The target is the small subunit of bacterial acetolactate synthase: MRHIIAILLQNEAGALTRVAGLFSTRGYNIESLAVAPTDDPTVSRLTLVTKGSDQVIQQIVNQLNKLIDVVNVLDMTRGEHLERELVLLRLKLDPAHTDAVRGHVVRSGGRVLDPAADGFVVELTASEAEVNSFVAELGRRAELLEVVRSGALGISRSARPLRARPAPASA

The starting design is a 76-residue minibinder: SELIREVRRLVREAARRGNKGSVVALVQALHIEMQRHRGEFTPEDRREFAEIVREAIRALGGDNSSKLRDILRAAS

The site centers on a target helix running from about A15 to R26, with the N11–G14 loop before it, the G27–I30 loop after it, and strands alongside. The binder meets this surface with its first two helices and adjoining loops. All structures and outcomes described here are computed rather than measured. Each variant is made from, and compared with, the best design so far, called the reference.

## Variant 1

Looking at L10N/N19L/R36W, the predicted binding verdict is favorable. In the binder's second helix, R36 hydrogen-bonds to target N11 and S44, whereas W36 lies against V35, A36, P37 and S44, a largely nonpolar patch that plausibly suits a broad ring. Binder loop residue 19 trades a hydrogen bond to the target's G27 backbone for packing along G27, Y28 and N29. Position 10 in the first helix stays marginal. No single mutation can be credited, and all three enter the reference.

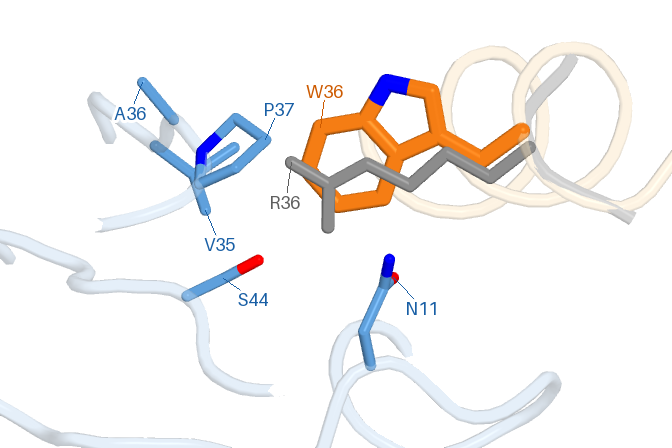
R36W is shown with target N11, V35, A36, P37 and S44, with the old side chain gray, the new one orange and target residues blue. Only one of the repeated predictions is pictured each time, with dashes for its possible hydrogen bonds; the description keeps to bonds found in a majority of the models.

## Variant 2

Variant R17N/L26K/F41Y shows a large loss in predicted affinity. In the reference, binder R17 bonds to the backbone of target T25, L26 rests on target A20, and loop residue F41 grazes target A13. The variant cannot be placed reliably, so its contacts are unknown. Burying a lysine charge at position 26 is one possible cost.

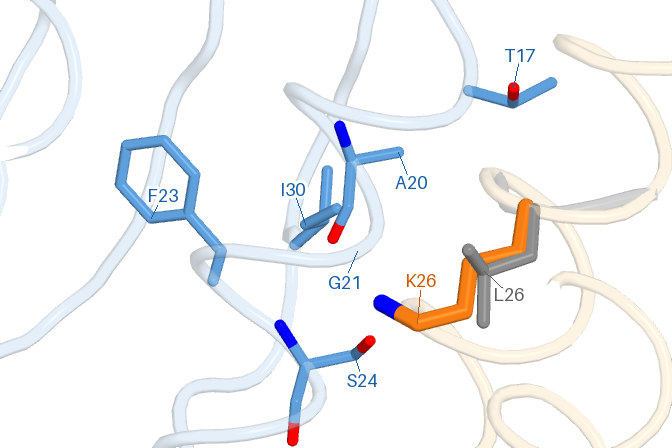
L26K is overlaid on the reference pose near target T17, A20, F23 and I30.

## Variant 3

After E33Q/W36I/H37S, the computed affinity is far lower. Binder E33 hydrogen-bonds to the backbone of target G14, A15, L16 and T17, where the target helix begins. Such helix ends expose amide NH groups that welcome a carboxylate, which may explain why neutral Q33 keeps only the G14 bond. Meanwhile, I36 loses the tryptophan's packing, and S37 gives up the histidine's hold on target N11–A13.

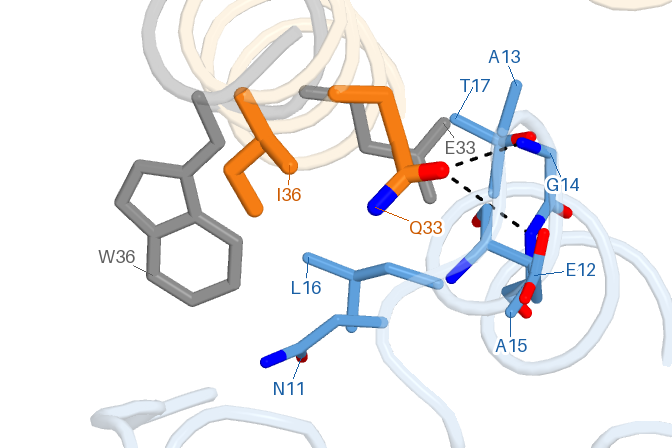
E33Q and W36I appear with target residues N11 through T17.

## Variant 4

According to the prediction, W36M/H37V makes the binder much worse at holding the target. Of the target patch under the tryptophan, M36 reaches only P37. V37 still meets target E12 and A13 but loses N11 and the histidine's hydrogen bonds. Reduced coverage is a likely cause, despite new contacts from binder L3 and E40 to target A13.

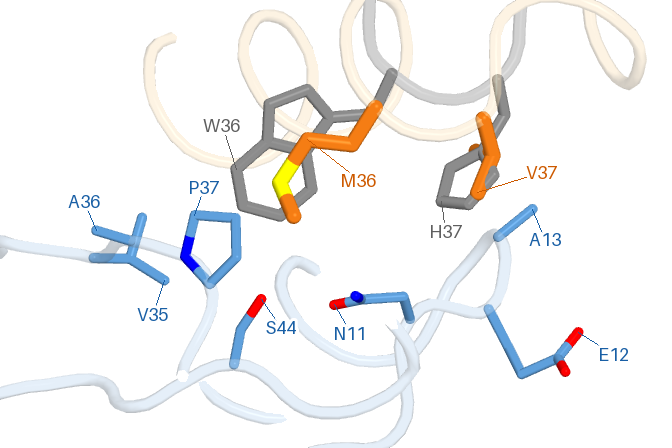
W36M and H37V are drawn with target N11–A13, V35–P37 and S44.

## Variant 5

The L26N/A29R/F41V variant's engagement with the target is expected to fade sharply. Binder L26 and A29 originally sit against the target helix, the former at A20 and the latter at L16 and T17. No dependable arrangement emerges for the variant. A polar amide and a long, charged arginine may both be ill suited to this close packing.

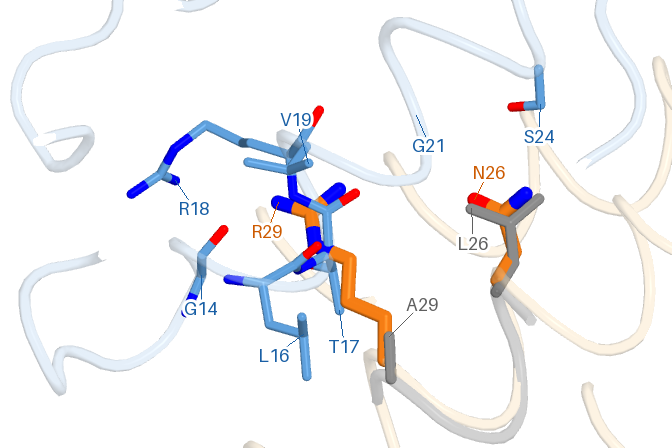
A29R and L26N are superposed on the reference pose beside target L16, T17, G21 and S24.

## Variant 6

For E13L/H37F, the modelled binding verdict is favorable. In the binder's first helix, E13 has no lasting partner, while L13 packs against target T25. F37 covers target N11, E12 and A13 as histidine does, without its hydrogen bonds, suggesting that the ring matters more than its polarity. Binder N10 and R17 also gain hydrogen bonds to target S24. Both mutations join the reference, their separate shares unresolved.

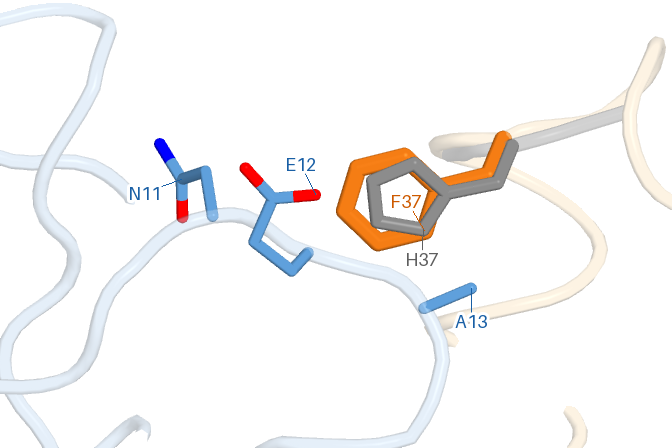
H37F is shown beside target N11, E12 and A13.

## Variant 7

Variant K20I/G21N/A29H brings a large loss in computed affinity. At the start of the binder's second helix, K20 brushes target N29 and G21 bonds to it through the backbone. The variant yields no trustworthy complex. Added bulk at binder position 21, or at 29 opposite target L16 and T17, could prevent a close approach.

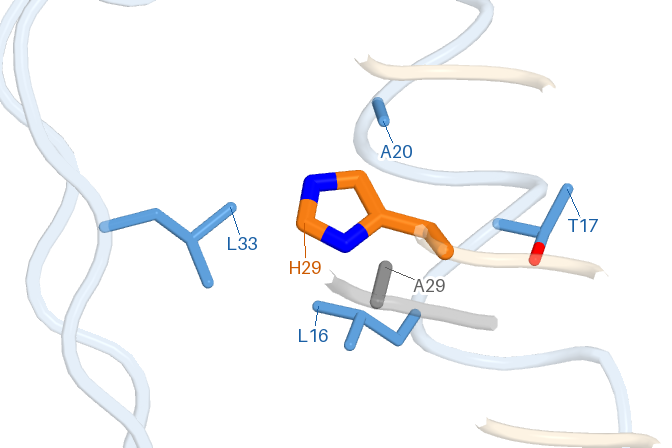
A29H appears with target L16, T17, A20 and L33.

## Variant 8

After S22H/E33F/F41E, the predicted affinity is much lower. The reference uses S22 to bond to the backbone of target Y28 and I30, and E33 to cap the target helix, while F41 is peripheral. The new contacts are uncertain because the binder finds no convincing position. Phenylalanine cannot reproduce the cap, however, and histidine may be too large to replace serine.

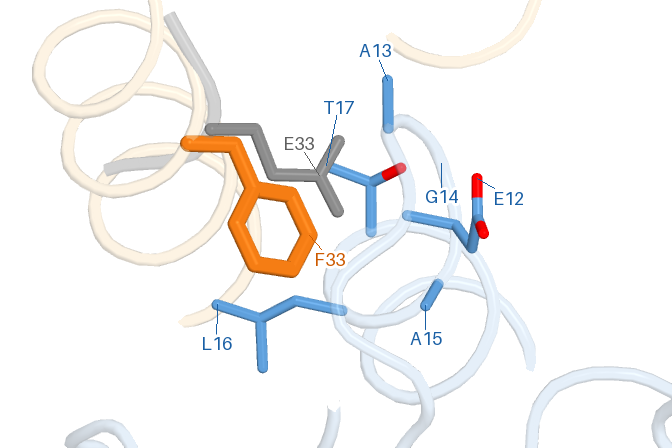
E33F is overlaid on the reference pose near target E12 through T17.

## Variant 9

The prediction is that L19I/E33N leaves the binder worse at holding the target. I19 retains the leucine's contacts with target G27, Y28 and N29. N33, shorter than glutamate and uncharged, loses its packing and bonds only to target G14. The diminished cap is the likelier cause, although binder A25 also parts from target L33.

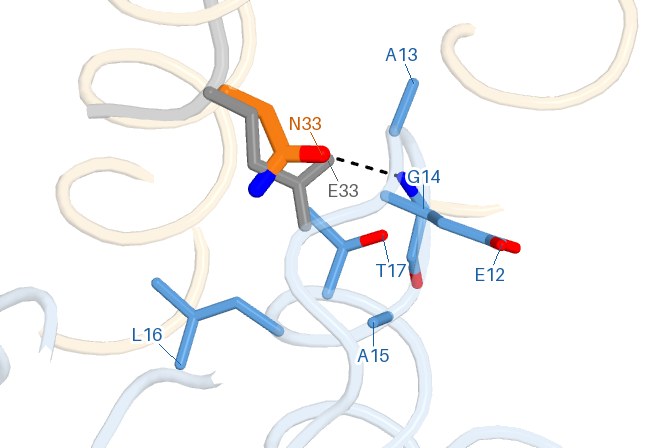
E33N is drawn with target E12 through T17.

## Variant 10

With R17H/L26Y, modelled engagement falls steeply. Y26 extends the leucine's contact with target A20 to G21 and S24. H17, however, loses the arginine's bonds to the target backbone at S24 and T25 and its packing against G27. Binder N10 also loses its bond to target S24. The missing arginine, crowding by tyrosine, or both could be responsible.

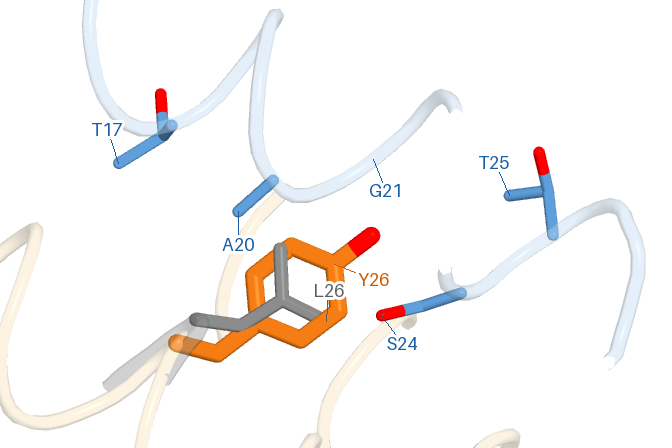
L26Y is shown among target T17, A20, G21, S24 and T25.

## Variant 11

Looking at L19R/W36M, the computed verdict is strongly unfavorable. The mutations replace packing residues at both ends of the site, L19 on target G27–N29 and W36 on target V35–P37 and S44. No reliable binding mode remains to inspect, so disruption of these patches is only an inference.

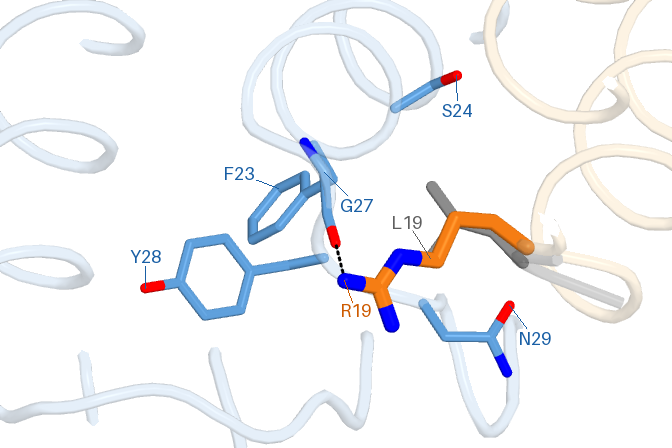
L19R appears with target F23, S24, G27, Y28 and N29.

## Variant 12

Variant L3G/A29F/E40D shows a loss in predicted affinity. G3 abandons the leucine's contact with target G14, while loop residue D40 settles against target A13. F29 keeps target L16 and T17 and adds A20, L33 and L46. Yet binder A25 loses target L33, and binder I32 and W36 lose target V35, suggesting that the ring gains its contacts by displacing its neighbors.

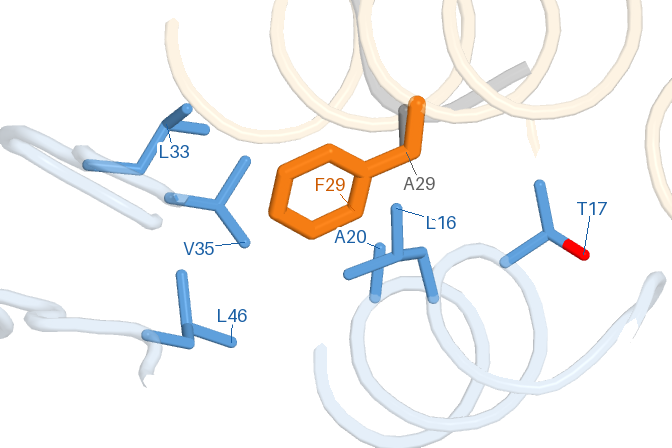
A29F is drawn among target L16, T17, A20, L33, V35 and L46.

## Variant 13

After L3K/R17A/A29G, the expected affinity is far lower. None of the new residues keeps a stable contact. On the target, K3 leaves G14, A17 leaves S24, T25 and G27, and G29 leaves L16 and T17. Even the methyl group of binder A29 may provide useful packing, though its share cannot be separated here.

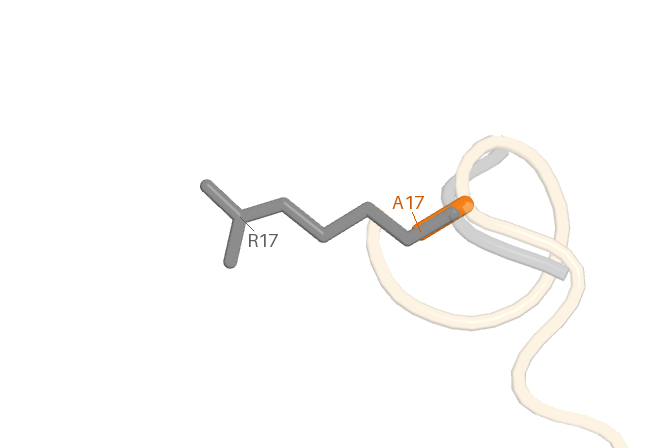
R17A is shown with the old binder laid onto the new pose and no target residue near enough to draw.

## Variant 14

According to the model, A14V/E33V makes the binder much worse at holding the target. V33 touches target A13 and L16, but its hydrocarbon side chain cannot accept the capping hydrogen bonds, probably the main cost. In the first helix, V14 presses more closely on target S24 than alanine does, while binder N10 and R17 lose their bonds to that residue.

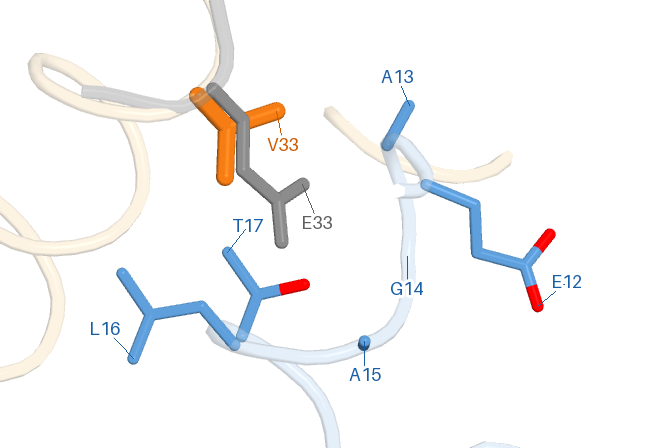
E33V appears beside target E12 through T17.

## Variant 15

The A14I/E40N variant's engagement is predicted to fade. Binder position 40 only skims target A13, before and after. I14 packs against target S24, but binder N10 loses its bond there and binder V7 loses target T17. Contacts gained elsewhere do not compensate. As with valine, a branched side chain at position 14 may shift the first helix.

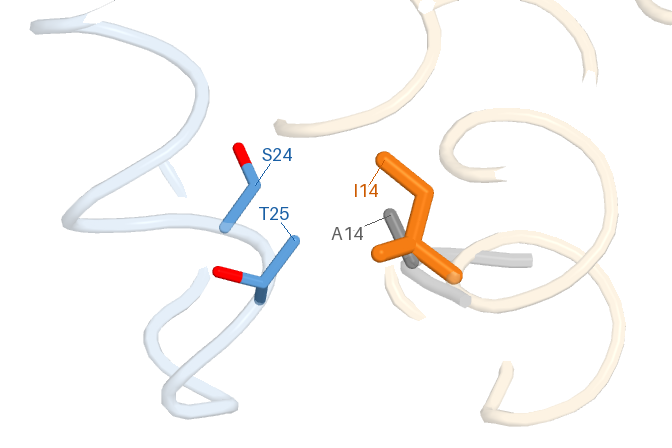
A14I is shown with target S24 and T25.

## Variant 16

For R17S/L19R, the predicted verdict is strongly unfavorable. S17 loses the original arginine's hold on target S24, T25 and G27. R19 preserves the packing along target G27–N29 and adds hydrogen bonds to S24, while binder N10 loses its own bond there. Arginine can thus be accommodated at position 19, but apparently cannot stand in for one at 17.

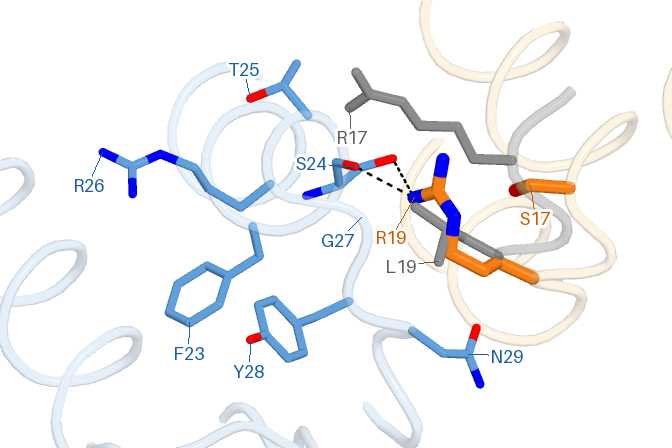
L19R and R17S are drawn with target F23 through N29.

## Variant 17

Variant L19Q/S22T gives a loss in computed affinity. Q19 gains a bond to the backbone of target N29 but no longer covers G27 and Y28. T22 retains the serine's hydrogen bonds and adds packing against target F23 and S24. The lost leucine packing is a plausible cause, although crowding by threonine's methyl group cannot be excluded.

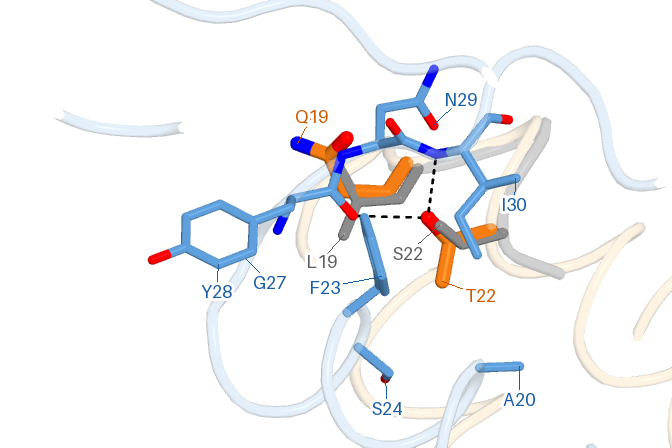
S22T and L19Q appear with target F23, S24 and G27 through I30.

## The resulting design

The best design is variant 6, which carries L10N/E13L/N19L/R36W/H37F relative to the start and is predicted to bind better than it: SELIREVRRNVRLAARRGLKGSVVALVQALHIEMQWFRGEFTPEDRREFAEIVREAIRALGGDNSSKLRDILRAAS

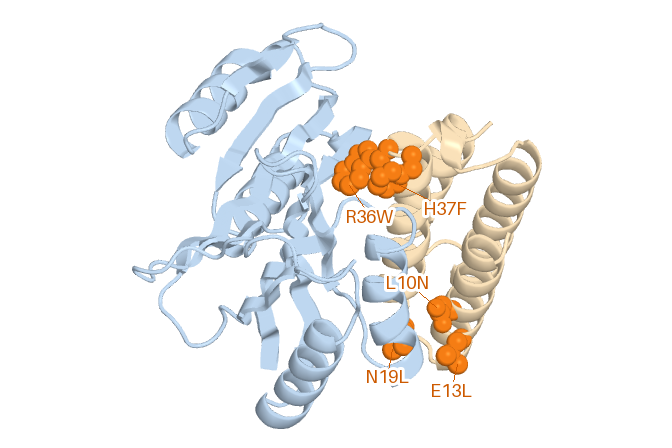
The final complex is shown with the target pale blue, the binder pale orange and side chains that differ from the start as orange spheres.

The predictions favor a binder that pairs hydrogen bonds to the target's backbone with nonpolar packing around them. Since every variant combines mutations, the preferences of single positions remain inferences.

The most consistent is glutamate at binder position 33, capping the start of the target helix. Every variant with glutamine, asparagine, valine or phenylalanine there fares worse. At the other end of that helix, the predictions favor a long arginine at binder position 17 to reach the backbone of target S24 and T25, and a small serine at 22 to bond to target Y28 and I30.

Around these anchors, the favored binder has tryptophan at 36 over target V35–P37, phenylalanine at 37 over target N11–A13, and leucines at 13, 19 and 26 against target T25, G27–N29 and A20, respectively. Where the proteins approach closely, it keeps small residues: alanine at 14 and 29, and glycine at 21.

The predictions argue against shortening R17, neutralizing E33, removing the rings at 36 and 37, placing polar groups at 26, or adding bulk at 14 and 29. A larger side chain may touch more of this target and still accompany weaker predicted binding when its neighbors lose their hold.